# Side-Chain Substitutions in a Nanobody Against an Acinetobacter Rep Protein

The target was an Initiator Rep protein domain-containing protein from Acinetobacter.

Target sequence, possibly a single domain of the protein: MHSFSVKELDQLIENDLKEKKKSSKLLIGYKLFNDLMNDPKFYAEVTDSALSATKRKYKNLKIKITTDKYQLHFE

Starting nanobody, numbered sequentially rather than by an antibody scheme: EVQLVESGGGLVQAGGSLRLSCAASGSDIRIDDMGWYRQAPGKQRVVVASISISGATDYSNSVKGRFTISRDNAKNTVYLQMNSLKPEDTAVYYCWLLDSSYDFYWGQGTQVTVSS

A model of the two together, with the target as the first chain:
Amino acid sequence: MHSFSVKELDQLIENDLKEKKKSSKLLIGYKLFNDLMNDPKFYAEVTDSALSATKRKYKNLKIKITTDKYQLHFE
Amino acid sequence: EVQLVESGGGLVQAGGSLRLSCAASGSDIRIDDMGWYRQAPGKQRVVVASISISGATDYSNSVKGRFTISRDNAKNTVYLQMNSLKPEDTAVYYCWLLDSSYDFYWGQGTQVTVSS
């Protein structure tokens, strides 16, 4: 089965910006987060933020991890 | 800050057992979801087990029936009992914690090596 990729995530982020939705957070299910962390660029950006774990970001969106395994939601 | 320290890894022959421990500090695990993921060099990181705040558990298909996750709230510690180990279980095992503010943490890992 095709897994969701960081490239697909980046496209969704671009679309969110084009629609001027002004999202500030990205809610990611914990299994989806694990899958995304297999991508070196995603891993590096999330872990290199120098922020505490409470302030990790990807493409300027604050990351929050949820118990809904594969959730992906912009807020 | 939340910190997680894994222990209990080592070298074991195929068919053997190990129990991994994950001691948490900086958070009360009674209100956290916790689990384990593993990664071997050059391989994908895979969530192998999780335990929710309600005690509900989930396992990857590759470990279901062989691995058991449990928690001891009094010791602020999560365990992974690994039975019937196979060479393909060889990896670094990382404990993870998802806190009530939706922040995700992981530890330094403990190496498990299963020889044939």
């Amino acid at each position: 089965m095709h897994s969701f990729s960081v490239k697909e995530l980046d496209q969704l982020i671009e679309n969110d910006l084009k629609e001027k939705k002004k999202s500030s957070k990205l809610l990611i299910g914990y299994k989806l987060f694990n899958d995304l962390m297999n991508d070196p660029k995603f891993y590096a950006e999330v872990t290199d933020s120098a922020l505490s774990a409470t302030k990790r970001k990807y493409k300027n969106l604050k990351i929050k991890i949820t118990t809904d395994k594969y959730q992906l939601h912009f807020e | 800050e939340v910190q997680l320290v894994e222990s209990g890894g080592g070298l074991v022959q195929a068919g053997g057992s190990l129990r991994l421990s994950c001691a948490a500090s900086g958070s009360d695990i009674r209100i956290d979801d916790m689990g384990w993921y593993r990664q071997a060099p050059g391989k994908q990181r895979v969530v192998v087990a999780s335990i929710s705040i309600s005690g509900a558990t989930d396992y990857s298909n590759s470990v279901k029936g062989r691995f058991t996750i449990s928690r001891d709230n009094a010791k602020n510690t999560v365990y992974l009992q690994m039975n019937s180990l196979k060479p393909e279980d060889t990896a670094v095992y990382y404990c993870w914690l998802l806190d009530s503010s939706y922040d995700f943490y992981w530890g330094q890992g403990t190496q498990v090596t299963v020889s044939s």

All structures and binding outcomes described here were predicted by computer, and none was measured.

1. The first candidate made S50W, D58L and Y102K in the starting nanobody, which served as the reference. Predicted binding fell sharply, and no reliable complex emerged. In the reference, CDR2 residue S50 hydrogen-bonded to target Y30, D58 formed salt bridges with target K31 and K69, and CDR3 residue Y102 lay against target K64. Crowding Y30, removing the acid and placing a lysine beside K64 could each have contributed.

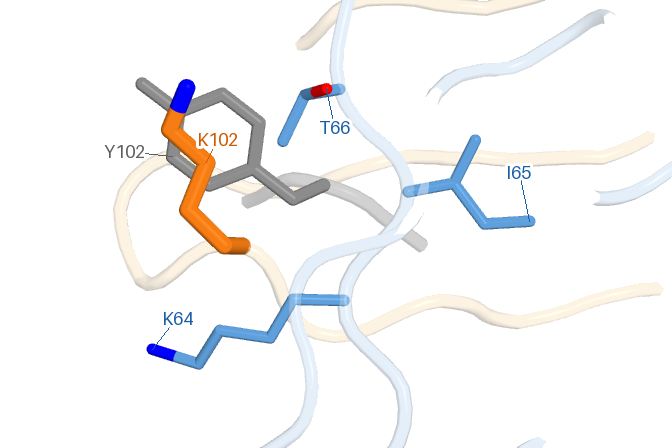
Y102K near target K64, I65 and T66, with the old side chain in gray, the new one in orange and target residues in blue. Throughout, dashed lines are the polar contacts of just the one model drawn; the description keeps to bonds found in a majority of the models.

2. The pair S50I and F104R was predicted to be strongly unfavorable, leaving the binder's placement uncertain. F104, in CDR3, had rested on target F33 and I65, a nonpolar surface that would offer little compensation for burying a charge. Isoleucine at binder position 50 also lacked the hydroxyl that had bonded to target Y30.

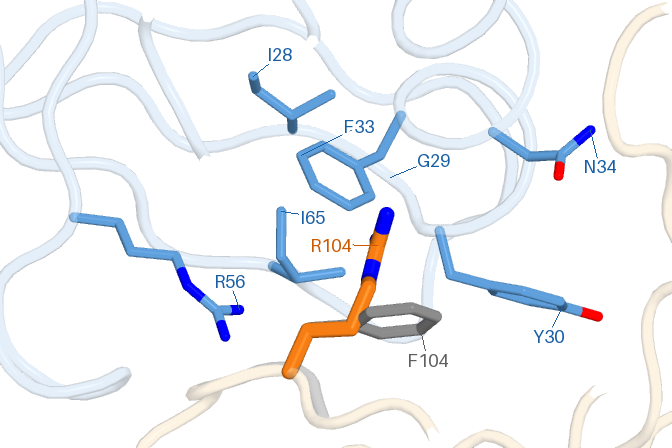
F104R laid onto the reference pose, with target I28, G29, Y30, F33, N34, R56 and I65.

3. With S50E and D58E, the binder was expected to hold the target far more loosely, and no dependable pose was found. Glutamate kept the charge that D58 had presented to target K31 and K69, but reached farther. At binder position 50 it put a long, charged group where a small one had met target Y30. Suitable charge alone was apparently insufficient.

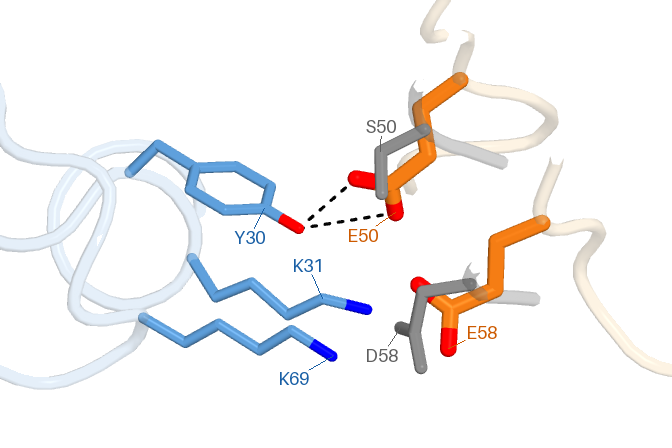
D58E and S50E with target Y30, K31 and K69.

4. After L98S, Y102S and D103L in CDR3, predicted binding was greatly reduced, with no credible docking. L98 had packed against target I65, T66 and T67, Y102 against target K64, and D103 had formed a salt bridge with that same lysine. The two serines offered less packing surface and leucine could not pair with a charge, so several supports may have gone at once.

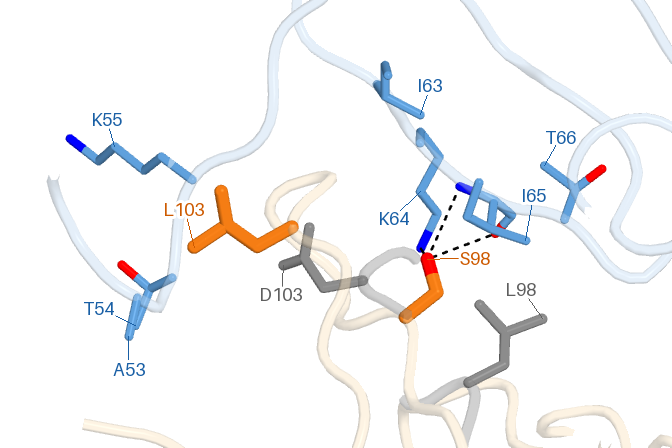
D103L and L98S with target A53, T54, K55, I63, K64, I65 and T66.

5. The combination D33M, D103Y and F104I was predicted to be strongly favorable, and it became the reference. In CDR1, D33 had only grazed target T67, whereas M33 packed against both T67 and Y30. Y103 gave up the salt bridge but kept contact with target A53 and T54, lay along K62 and K64, and hydrogen-bonded to K62. I104 preserved the packing on target F33 and I65 and the backbone hydrogen bond to R56. Broader packing plausibly outweighed the lost ion pair and a lost contact between binder W106 and target T47, although no single substitution could be credited.

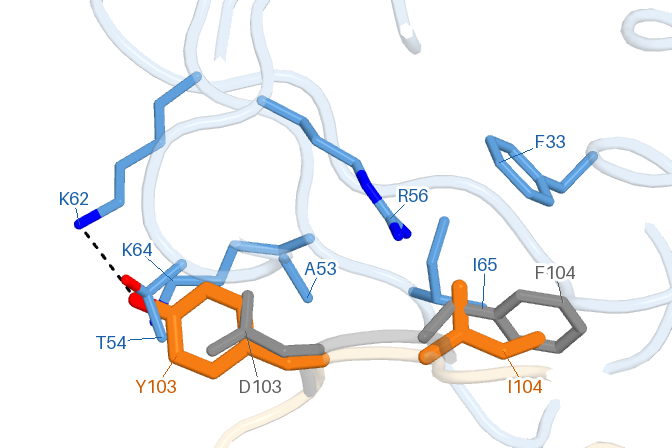
D103Y and F104I with target F33, A53, T54, R56, K62, K64 and I65.

6. Carrying W96S and Y105F in CDR3, the binder was predicted to attach far more weakly and had no well-defined pose. W96 had packed against target Y30, and Y105 against target A53. Removing a whole indole seemed a likelier cause than removing one hydroxyl, but the two were not tested separately.

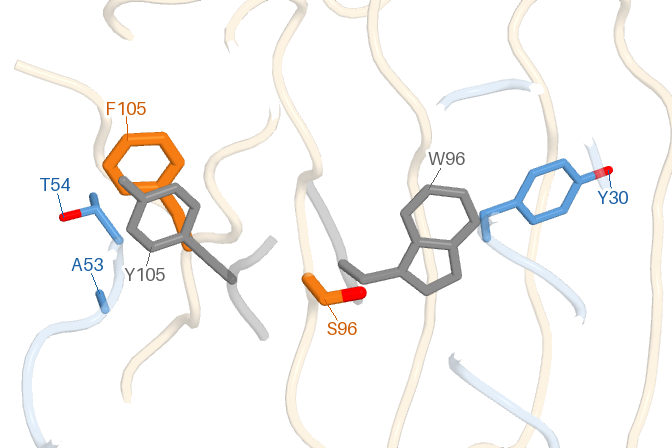
Y105F and W96S with target Y30, A53 and T54.

7. Following M33W and S50V, computed binding dropped steeply. W33 still touched target T67 but lost methionine's contact with Y30. V50 packed on target Y30 without serine's hydrogen bond, and the salt bridge from binder D58 to target K31 disappeared. The surroundings of Y30 seemed to need a particular shape and a polar partner, which extra nonpolar bulk did not supply.

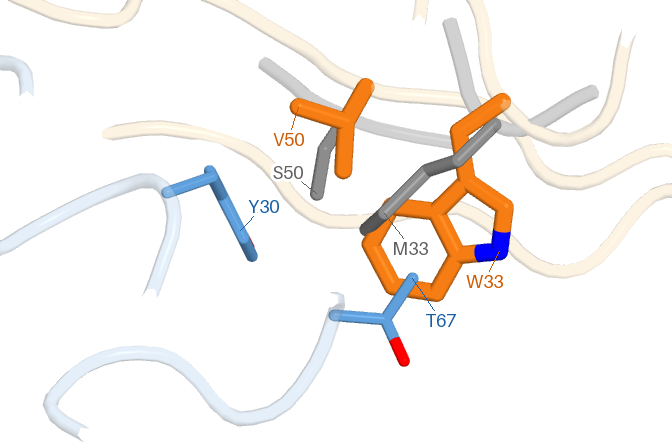
M33W and S50V with target Y30 and T67.

8. Together, W96F and Y102N were predicted to be favorable, and both were carried into a new reference. F96 maintained the packing on target Y30 with a smaller ring. N102 gave up tyrosine's packing on target I65 and T66, but kept the K64 contact and the backbone-to-backbone hydrogen bond with I65. Its side chain added another hydrogen bond to the I65 backbone. An amide suits the exposed edge of a strand, which may explain part of the gain.

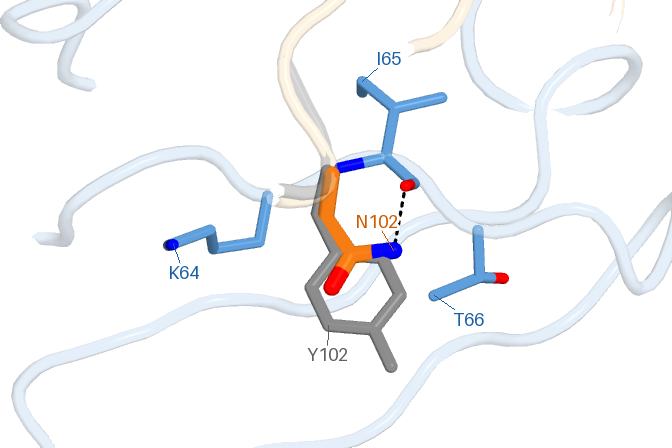
Y102N with target K64, I65 and T66.

9. With D32S and L98I, the binder was expected to bind about as before, so the reference was retained. CDR1 position 32 made no lasting target contact with either side chain. I98 stayed on target I65 and exchanged leucine's contacts with T66 and T67 for one with Y30, apparently an even trade.

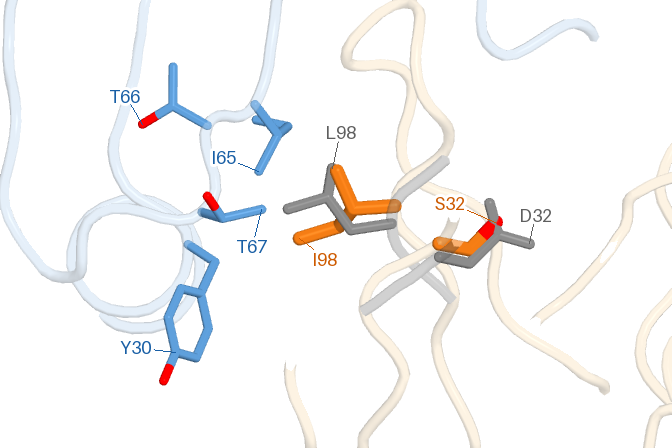
L98I and D32S with target Y30, I65, T66 and T67.

10. After F96Y and Y103R, predicted binding was much poorer, and the complex could not be modelled with confidence. Y103 had lain along target K62 and K64, where arginine would bring like charges together. Tyrosine at binder position 96 added a hydroxyl to the ring that had packed on target Y30, possibly with no partner to satisfy it.

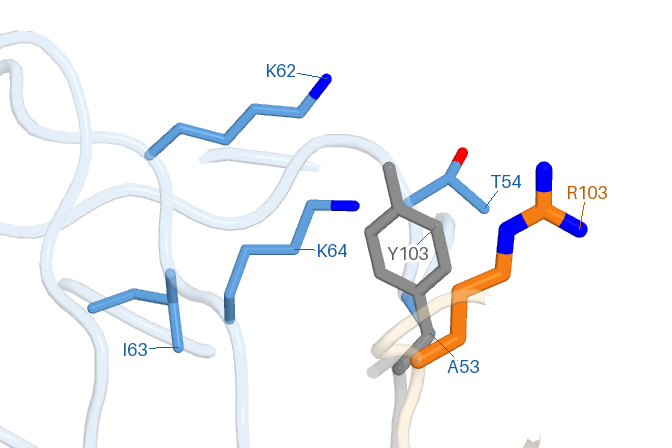
Y103R laid onto the reference pose, with target A53, T54, K62, I63 and K64.

11. D58T combined with Y103R was computed to be highly unfavorable and yielded no trustworthy pose. Threonine could not reproduce the salt bridges from D58 to target K31 and K69, while arginine again replaced the ring beside target K62 and K64. Both substitutions made the binder more positive opposite a lysine-rich surface, suggesting an electrostatic penalty.

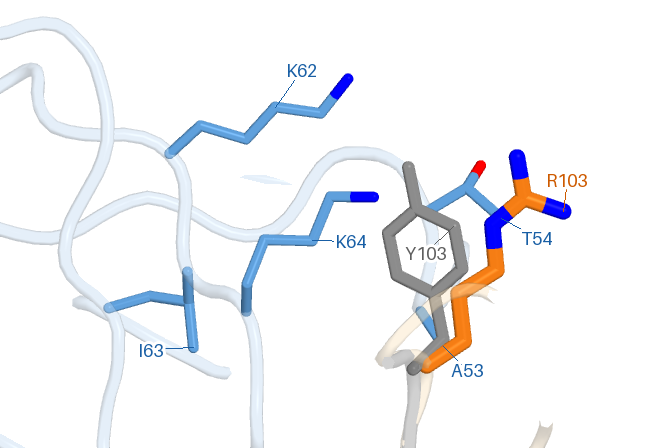
Y103R superimposed on the reference pose, with target A53, T54, K62, I63 and K64.

12. Given F96L, L98D and S101N in CDR3, the binder was predicted to bind far more loosely, with no settled position. The candidate removed the ring against target Y30 and put a carboxylate where leucine had covered target I65, both plausible costs. S101 had bonded to target K64 through its own backbone, so that contact said little about the effect of asparagine.

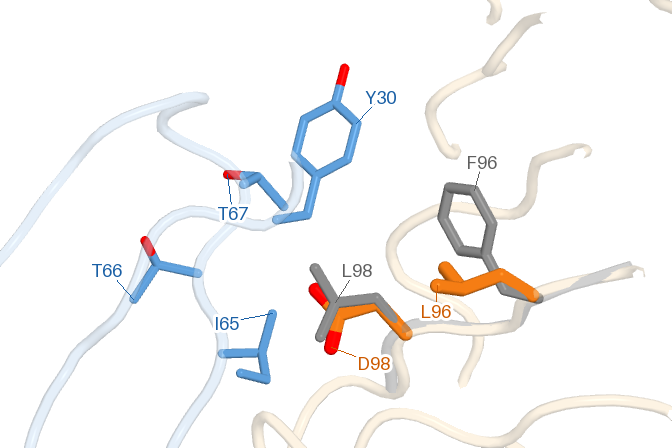
L98D and F96L laid onto the reference pose, with target Y30, I65, T66 and T67.

13. Following D58Y and Y105A, predicted binding declined severely, and no convincing complex formed. Tyrosine can lie along a lysine, as binder Y103 did, but could not replace the ionic bonds from D58 to target K31 and K69. Alanine also removed most of the side chain that had rested on target A53.

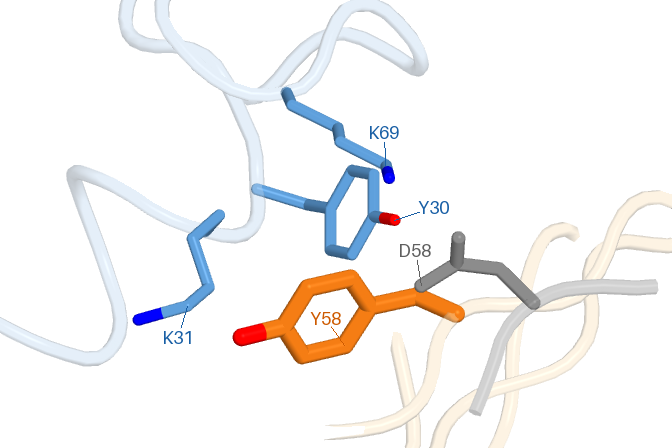
D58Y with target Y30, K31 and K69.

14. The pair F96Y and L98T was predicted to be very unfavorable, and the docking became unreliable. Each substitution brought a hydroxyl into a nonpolar contact, the first at target Y30 and the second at target I65. The cost of stripping water from these groups may have gone unrepaid. F96Y had now appeared in two poor candidates, though never alone.

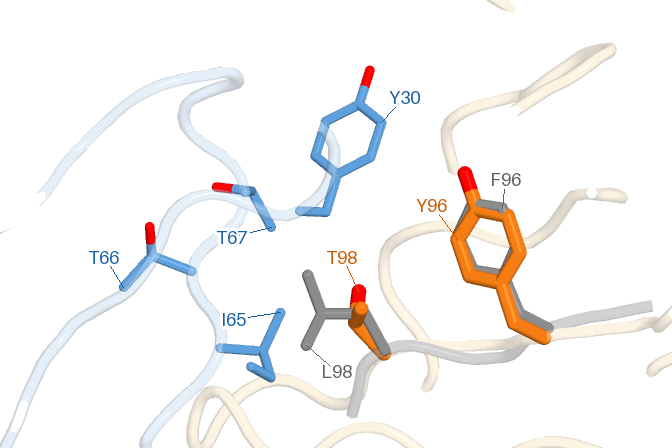
L98T and F96Y with target Y30, I65, T66 and T67.

15. With L98N and I104Y, the binder was expected to grip the target much more weakly. N98 hydrogen-bonded to the backbone of target I65 but lost leucine's packing, while Y104 kept isoleucine's contacts. Elsewhere, binder N102 lost its side-chain bond to the I65 backbone, R45 its backbone bond to target N34, and W106 a contact with target F33. One new hydrogen bond apparently could not offset these losses.

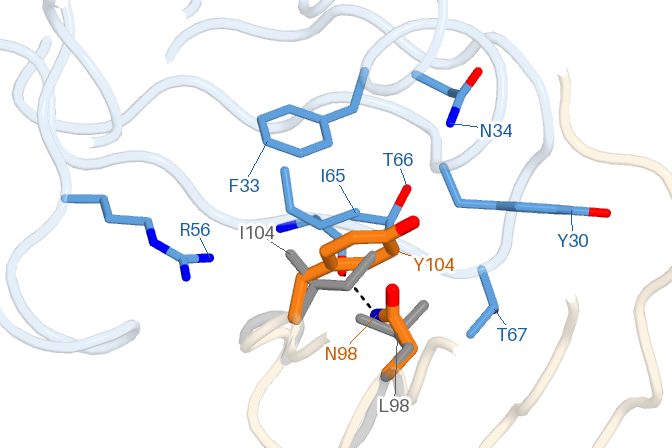
I104Y and L98N with target Y30, F33, N34, R56, I65, T66 and T67.

16. After D28G and L98I, predicted binding improved, and this candidate became the reference. I98 again packed on target Y30 and I65, and framework residue V47 gained a contact with Y30. CDR1 position 28 had no persistent target contact before or after. Since L98I had made little difference alongside D32S, glycine may have helped indirectly through loop shape, but the contacts did not explain the difference.

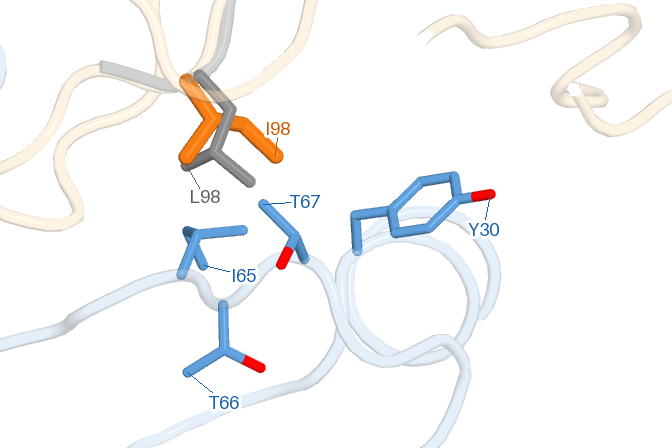
L98I with target Y30, I65, T66 and T67.

17. D32E together with I98D was computed to be strongly unfavorable, with no secure pose. Binder D32 had only brushed target T67, and glutamate conserved its charge. The likelier cause was aspartate replacing the isoleucine against target Y30 and I65, consistent with every earlier polar substitution at that position.

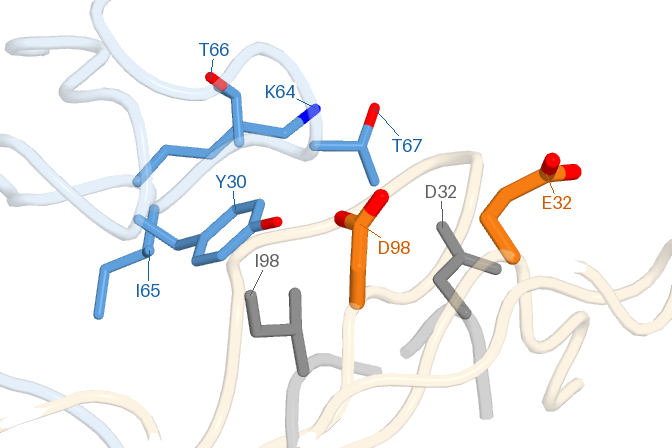
I98D and D32E with target Y30, K64, I65, T66 and T67.

18. Bearing M33A, D58Y and N102D, the binder was predicted to bind far less tightly and could not be placed reliably. Alanine shortened the side chain that had reached target Y30 and T67, and tyrosine removed the charge facing target K31 and K69. Aspartate, unlike N102, could not donate a side-chain hydrogen bond to the target I65 backbone. Any of these might have mattered.

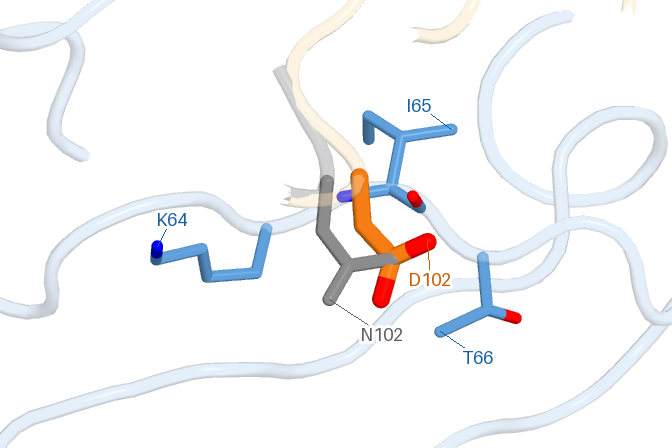
N102D laid onto the reference pose, with target K64, I65 and T66.

The best design was candidate 16, which carried D28G, D33M, W96F, L98I, Y102N, D103Y and F104I. It was predicted to bind far better than the starting nanobody, with a confidently modelled interface.

Final sequence: EVQLVESGGGLVQAGGSLRLSCAASGSGIRIDMMGWYRQAPGKQRVVVASISISGATDYSNSVKGRFTISRDNAKNTVYLQMNSLKPEDTAVYYCFLIDSSNYIYWGQGTQVTVSS

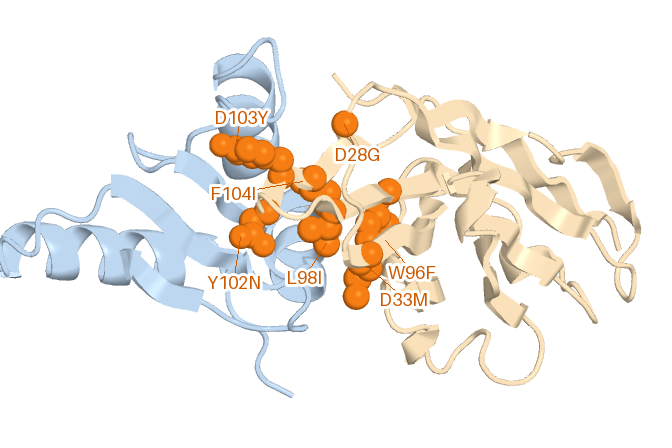
The final complex, with the target in pale blue, the binder in pale orange and side chains that differ from the start as orange spheres.

The predictions favored a binder that covered target Y30, F33 and I65 with well-fitted nonpolar side chains: methionine at binder position 33, phenylalanine at 96, isoleucine or leucine at 98, and isoleucine at 104. Around this core they favored a small hydroxyl at 50 for target Y30, aspartate at 58 for K31 and K69, an amide at 102 for the I65 backbone, and tyrosines at 103 and 105 against A53, with the former also reaching K64. Binder framework residues Q44, R45, V47 and W106, never varied, met the target helix running from Y30 to N38.

The predictions disfavored polar or charged residues at binder position 98, larger side chains at 50, replacement of D58, and positive charges near the target's lysines. Departures from a plain aromatic ring at 96, and arginine or tyrosine at 104, also accompanied much weaker predicted binding. Because every candidate combined substitutions, these preferences remained inferences from recurring patterns.